# Designing a nanobody against a bacterial carrier domain-containing protein

Target, a bacterial carrier domain-containing protein: MNEKLVSVLAEVFNLQPDQIVPELTKENVGSWDSLKQMDLVISLERQYGVTLQVEDIIQLVSVAKIAEVLKRKGVDLGD

Starting nanobody (numbered sequentially, not by an antibody scheme): QVQLQESGGGLVQAGGSLRLSCTTSGLTASMDLISWFRQAPGEEREFVGAILTGLGRTDYADSVKGRFTISRDNAKNTFYLQMNSLKTEDTAVYYCAAADVVKASSFGDAEYWGQGTQVTVSS

This is the structural model for those sequences.
């Protein structure tokens, strides 16, 4: 998993980096609510210099999907 | 109890404009994805556009980009769909819908829907 992405997500979700795995979802992270979704969007845009549309934002439902959306926006995650 | 009511539909000539309203009541803070859909007779319901209220971000179907604009008036609990440069293909019943952005997997996963308002665009 990309180290920068792991660090960004750990900070957003207030988790340890080793808890950031592709299988992490909105269903198994108890604090993943609408405010956290907005924080996620702001952090991803700032850290990667991208702009996320509403259709991108609704796809941010797991760590795996976050990575997929970033790649679609042209971010190189080194995988 | 969450309720959505559309208004402002009517008959308009092609090239004209209409503004639809979606008056909301009972929306919780988590109901932050407001969408517009439309359905012509015999067709499936089609996504038109959405606003994510927490960020003020909007998104539109390609068929309406540049012609339709979503906005809100928090003081009136109302969302608007401004429709410009209308075409006969825009004729449909228009619906507004509300969802929690983290519980939706697509724009069509809305929990609450209005009853619809008819828009008819004549040539």
């Amino acid at each position: 998993m990309n180290e920068k992405l792991v660090s960004v997500l750990a900070e957003v979700f207030n988790l340890q980096p080793d808890q950031i795995v592709p299988e992490l979802t909105k269903e198994n992270v108890g604090s993943w609510d609408s405010l956290k979704q907005m924080d996620l969007v702001i952090s991803l845009e700032r850290q990667y210099g991208v702009t996320l549309q509403v259709e991108d934002i609704i796809q941010l439902v797991s760590v795996a999907k976050i990575a997929e959306v970033l790649k679609r926006k042209g971010v190189d995650l080194g995988d | 109890q969450v309720q959505l009511q559309e208004s402002g539909g009517g008959l308009v000539q092609a090239g004209g404009s209409l503004r639809l309203s979606c008056t909301t009541s009972g929306l919780t803070a988590s109901m932050d994805l407001i969408s517009w859909f439309r359905q012509a007779p015999g067709e499936e319901r089609e996504f038109v556009g959405a606003i994510l209220t927490g960020l003020g971000r909007t998104d539109y179907a390609d068929s309406v980009k540049g012609r339709f604009t979503i906005s809100r008036d928090n003081a009136k609990n109302t969302f608007y769909l401004q429709m410009n440069s209308l075409k006969t293909e825009d004729t449909a019943v228009y619906y507004c819908a509300a969802a929690d952005v983290v519980k939706a997997s697509s724009f069509g996963d809305a929990e609450y829907w209005g009853q619809g308002t008819q828009v008819t665009v004549s040539s």

Every structure and outcome here is a prediction, and none rests on a binding measurement.

## Variant 1

Q: How does the starting nanobody respond to D32H in CDR1 with V101N, K103D and S106W in CDR3?

A: It scores below the start, which remains the running best. Binder position 32 loses its hydrogen bond to target S34, and N101 gives up valine's packing on target Q37. W106 gains contact with target I58, and binder M31 with target Q37 and M38, but CDR2 loosens its hold.

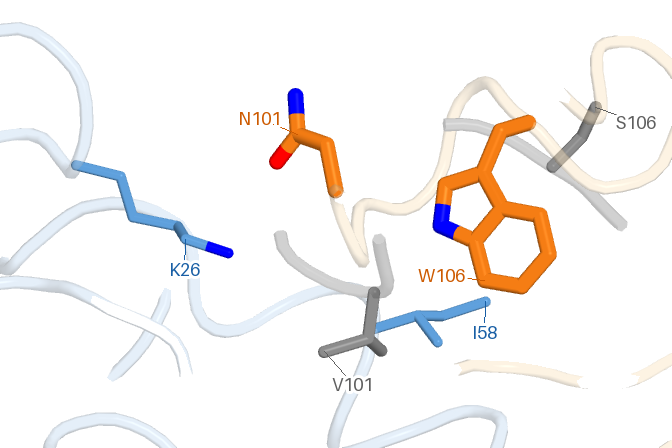
V101N and S106W near target K26 and I58, with old side chains gray, new ones orange and target residues blue. Here and below, any dashes link polar atoms that lie close in one sampled model; the description keeps to bonds found in a majority of the models.

## Variant 2

Q: What comes of L55I and D59M in CDR2 with F107L in CDR3?

A: They are expected to hurt badly, and the complex cannot be placed reliably. Binder L55 originally rests on target M38, V41 and I42, while D59 and F107 meet target V54 and E55. All three replacements are hydrophobic, so shape may matter as much as greasiness.

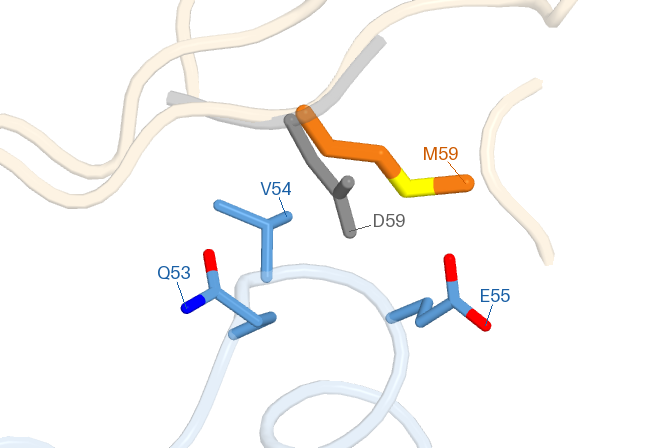
D59M beside target Q53, V54 and E55.

## Variant 3

Q: What about S30D, D32N and I34M in CDR1, plus A110P in CDR3?

A: The variant scores level with the start, which is kept. N32 preserves the hydrogen bond to target S34, which evidently needs no charge. D30 only grazes that serine, and binder positions 34 and 110 make no lasting contact.

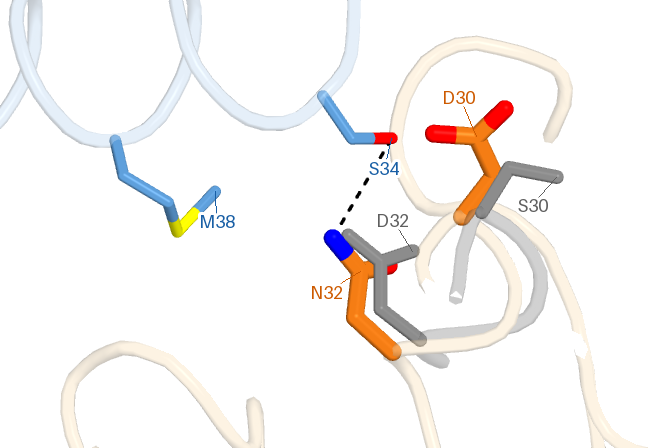
D32N and S30D near target S34 and M38.

## Variant 4

Q: Where do L33M in CDR1 and A104P, S105T and F107K in CDR3 leave the design?

A: Below the start, with an uncertain pose. Lysine replaces a ring that covers target V54, E55 and I58. Proline may also bend the loop beside binder S105, whose backbone bonds to target Q59, but the cause cannot be isolated.

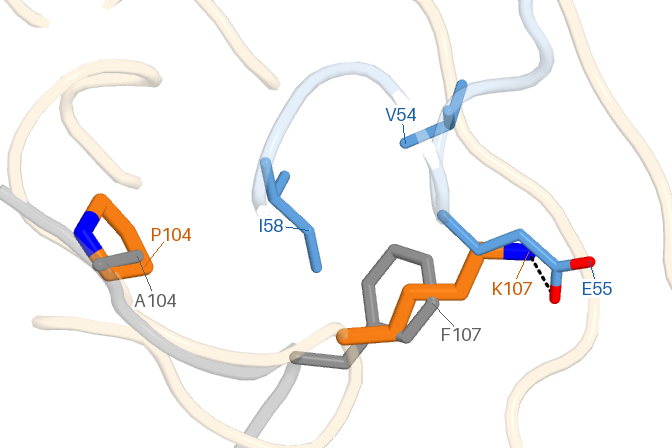
F107K and A104P near target V54, E55 and I58.

## Variant 5

Q: How do D32E, L55V, K103R and A104K fare across the three CDRs?

A: They score far below the start and yield no dependable pose. Binder positions 103 and 104 have little contact to lose. The shorter V55 may fail to span target M38, V41 and I42, and the longer E32 may miss target S34.

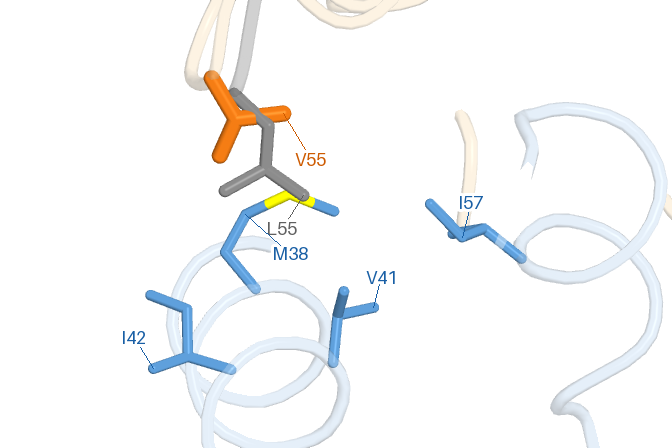
L55V facing target M38, V41, I42 and I57.

## Variant 6

Q: What is the effect of combining S30N, D32N, D59G and V102I?

A: Essentially none is expected, and the start stays. In CDR3, I102 keeps valine's contacts and adds packing on target K26 and W32. However, N32 now only brushes target S34. G59 removes a negative charge near target E55, along with a bond to its backbone and packing on target V54. Gains and losses may cancel.

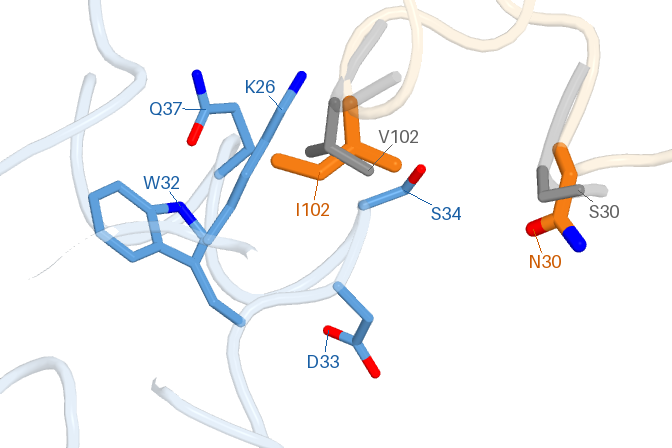
V102I and S30N with target K26, W32, D33, S34 and Q37.

## Variant 7

Q: What happens with D32H, R57I and A104Y, one mutation in each CDR?

A: The set is expected to hurt greatly, and no trustworthy pose emerges. Binder R57 forms a salt bridge with target E45 and a hydrogen bond to the backbone of target L52. Isoleucine's side chain can do neither, making it a plausible culprit.

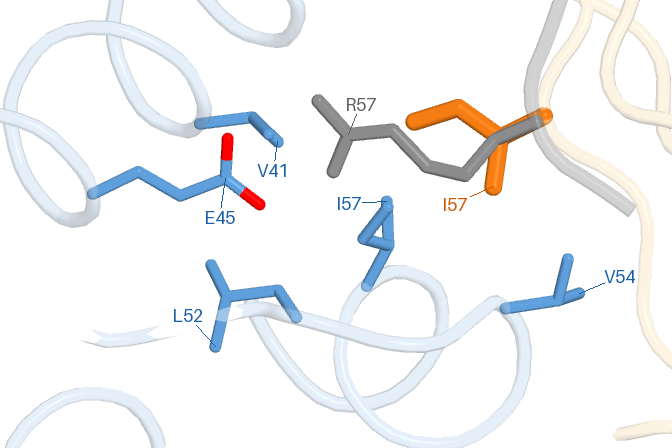
R57I among target V41, E45, L52, V54 and I57.

## Variant 8

Q: How does CDR2 take L52M, L55P, R57S and D59A together?

A: This variant falls far below the start, its placement unresolved. Binder L52 normally lies on target M38, V54 and I57, and all three other mutated residues also grip the target. Serine cannot replace the salt bridge, and proline probably distorts the loop.

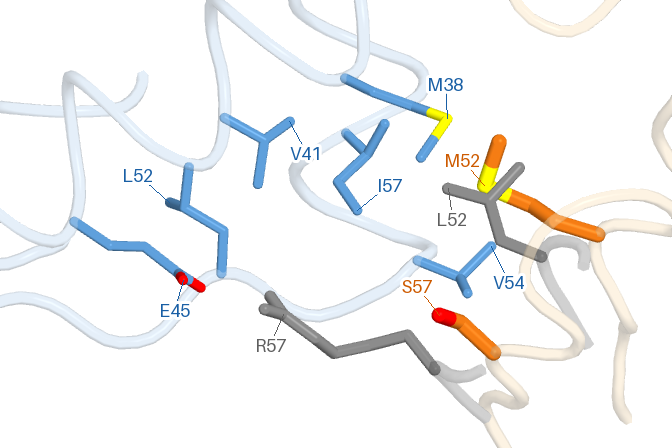
R57S and L52M with target M38, V41, E45, L52, V54 and I57.

## Variant 9

Q: What do S30I and D32A in CDR1 do alongside F107Y in CDR3?

A: They are expected to help greatly, and all three enter the running best. Where serine only skims target S34, I30 bonds to it through the backbone and packs against target S34, L35 and M38. Binder M31 settles on target Q37 and M38, and V101 on target S34.

A32 loses its hydrogen bond, Y107 packs only on target V54, and CDR2 sheds some contact. Better hydrophobic coverage by CDR1 plausibly outweighs these losses, though no mutation is tested alone.

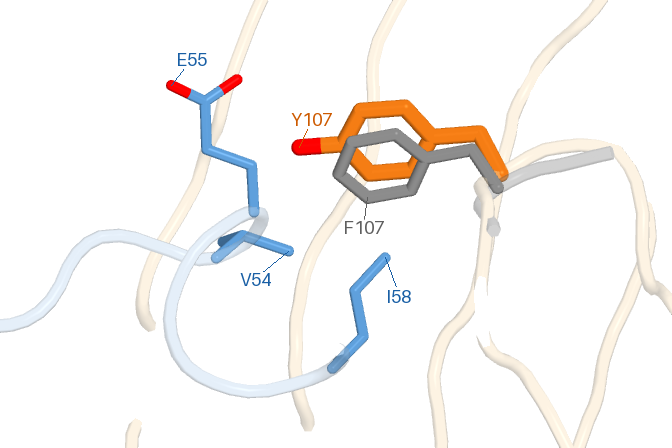
F107Y beside target V54, E55 and I58.

## Variant 10

Q: How do I30L and M31L in CDR1, with S106V in CDR3, compare?

A: They score below the running best. L30 keeps its backbone bond but packs only on target L35, leaving target S34 and M38. L31 retains its packing yet loses a backbone bond to target S34, while V106 stays peripheral. This helix seems sensitive to side-chain shape.

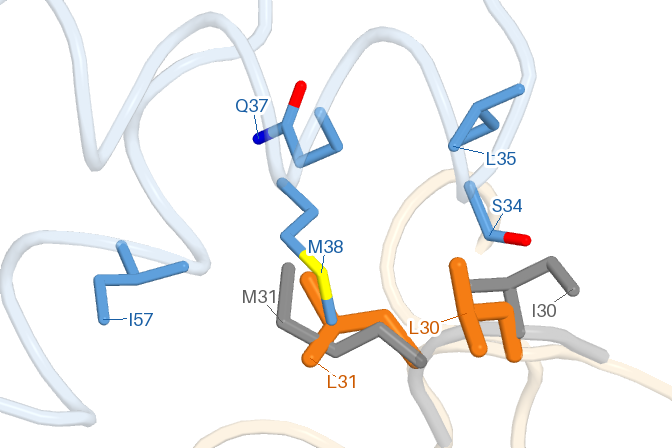
M31L and I30L with target S34, L35, Q37, M38 and I57.

## Variant 11

Q: What follows from L55E and R57P in CDR2 with the reversion Y107F?

A: A score far below the running best. E55 trades target M38 and V41 for I42, putting a charge on a hydrophobic surface. P57 forfeits the salt bridge to target E45 and the bond to target L52. F107 regains target E55 and I58, apparently without compensating.

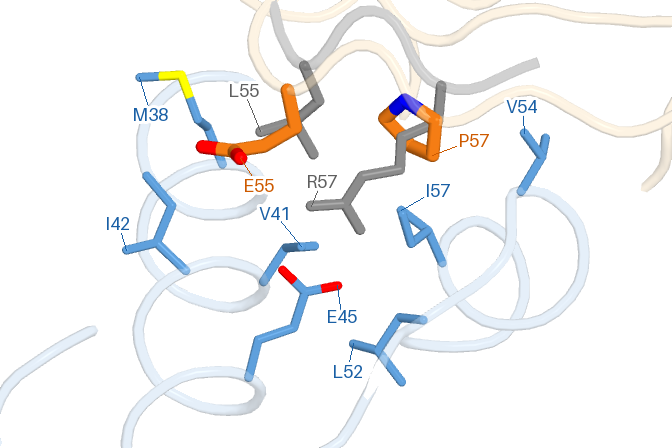
R57P and L55E with target M38, V41, I42, E45, L52, V54 and I57.

## Variant 12

Q: How does the design fare with M31E, R57V, S106M and Y107F?

A: These mutations are expected to hurt severely. E31 leaves target Q37 and M38 and rests only on target S34. V57 packs against target Q53 and V54 but loses both of arginine's polar links. M106 adds little, and F107's broader packing again brings no rescue.

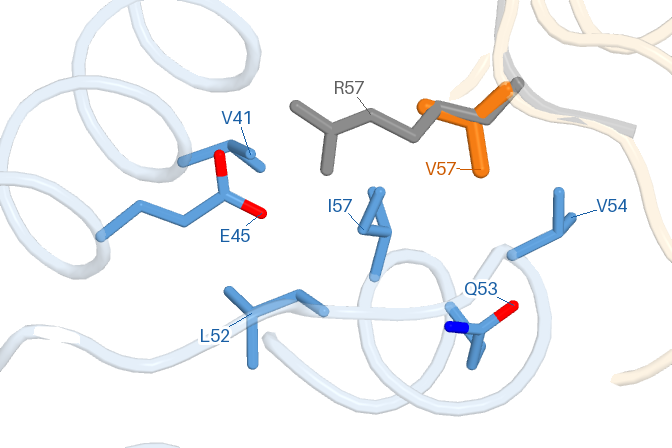
R57V near target V41, E45, L52, Q53, V54 and I57.

## Variant 13

Q: What about I30D in CDR1 with K103S and Y107F in CDR3?

A: The variant scores below the running best. D30 keeps the backbone bond to target S34 but loses target M38, and its charge probably suits target L35 poorly. S103 remains marginal. F107 again touches more than tyrosine does, so the contacts do not explain why every reversion accompanies a decline.

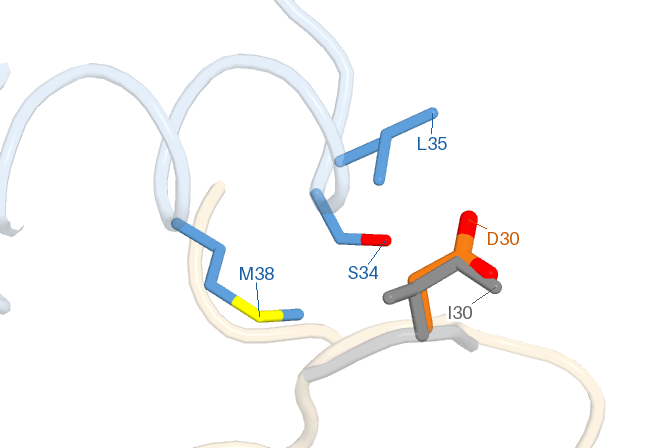
I30D against target S34, L35 and M38.

## Variant 14

Q: What results from A29S in CDR1, R57K in CDR2, and S105N and Y107R in CDR3?

A: The variant scores above the running best and replaces it, carrying all four forward. S29's hydroxyl allows a hydrogen bond to target S34. K57 preserves both of arginine's polar links and adds packing on target L52 and I57. N105 restores a backbone bond to target Q59, and R107 exchanges packing on target V54 for a salt bridge with target E55.

Positive charges suit these glutamates, but the credit cannot be divided. Lysine at binder position 107 belongs to an earlier losing set, so charge alone is no guarantee.

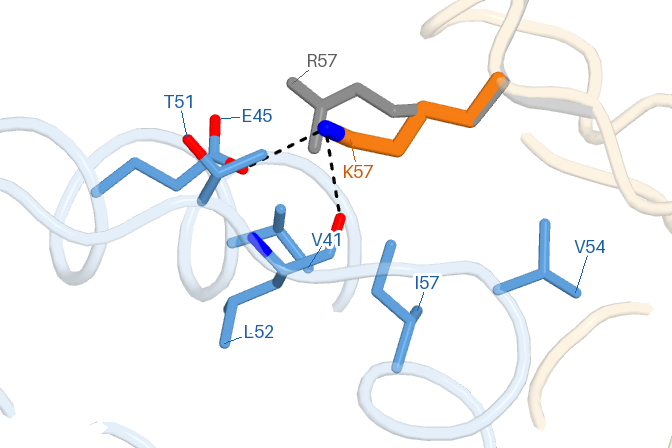
R57K with target V41, E45, T51, L52, V54 and I57.

## Variant 15

Q: What do S29N, G54L and V102Y, one per CDR, bring?

A: They are expected to hurt considerably. N29 drops the hydrogen bond to target S34, against which L54 now presses, and binder I30 loses its backbone bond and its hold on target L35 and M38. Y102 bonds to target W32's backbone but abandons target D33 and Q37. Added bulk may displace CDR1.

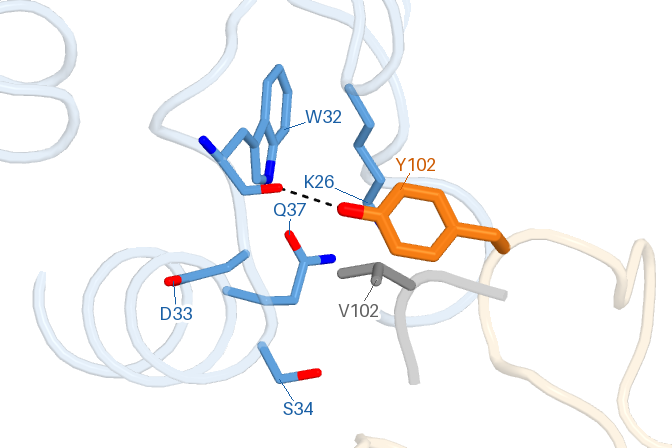
V102Y near target K26, W32, D33, S34 and Q37.

## Variant 16

Q: How does CDR2 respond to L52F, L55T and T58L?

A: The result is a score below the running best. The smaller, polar T55 keeps target V41 but loses M38 and I42. F52 swaps target V54 for M38, and L58 hardly engages. Binder M31 gains contacts, while S29 and I30 lose their bonds to target S34, suggesting that CDR2 influences how CDR1 sits.

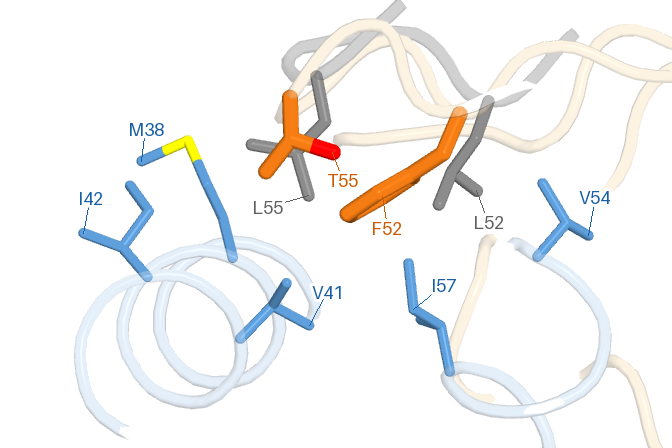
L55T and L52F with target M38, V41, I42, V54 and I57.

## Variant 17

Q: What comes of G54I and D59R in CDR2 with V101A and S106F in CDR3?

A: They score far below the running best, without a credible pose. R59 might seem a match for target E55, but binder R107 already pairs with it. A101 offers less surface to target S34 and Q37, and I54 may crowd the space beside target M38. These explanations remain tentative.

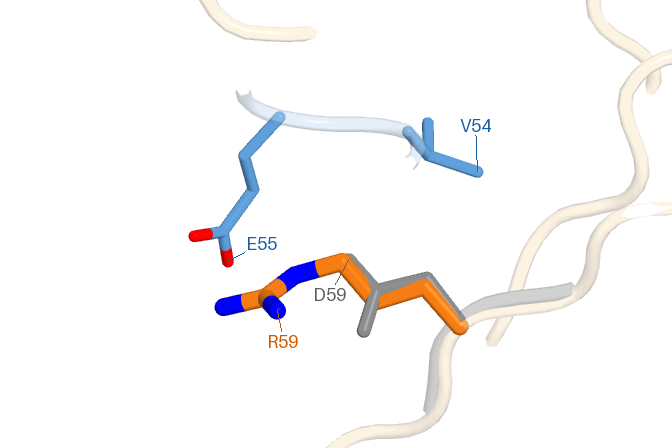
D59R near target V54 and E55, with the variant laid onto the earlier design's pose.

## The overall best

Variant 14 scores far above the start and has a confidently predicted interface. It carries A29S, S30I, D32A, R57K, S105N and F107R.

Final sequence: QVQLQESGGGLVQAGGSLRLSCTTSGLTSIMALISWFRQAPGEEREFVGAILTGLGKTDYADSVKGRFTISRDNAKNTFYLQMNSLKTEDTAVYYCAAADVVKANSRGDAEYWGQGTQVTVSS

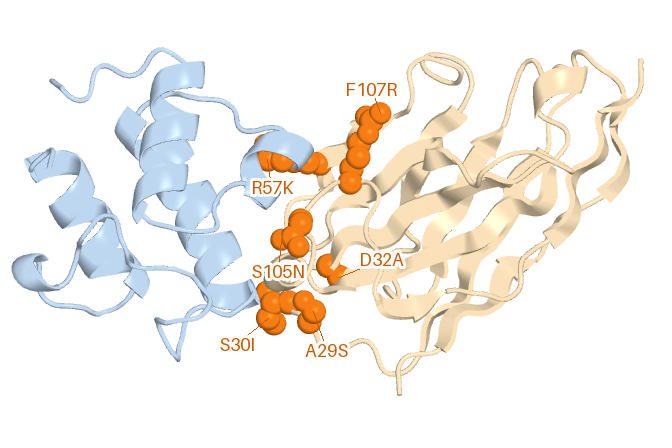
The final complex, with the target pale blue, the binder pale orange and side chains that differ from the start as orange spheres.

## What this target wants

The predictions favor hydrophobic cover for the target helix running from S34 to I42, supplied by binder I30, M31 and L55, with binder L52 on neighboring target V54 and I57. Binder V101 and V102 cover target S34, D33 and Q37, and isoleucine appears tolerable at 102.

Around this core, they favor long, positive side chains: lysine or arginine at binder 57 for target E45, and arginine at 107 for target E55. A small hydroxyl at binder 29 reaches target S34, while the backbone at 30, 102 and 105 bonds to target S34, K26 and Q59. The hydrogen bond from binder 32 appears dispensable.

The predictions disfavor removing the positive charge at binder 57, replacing L55, putting acids in place of I30 or M31, and adding bulk at G54 or S106. Because mutations always come in groups, each preference is an inference from the overall pattern.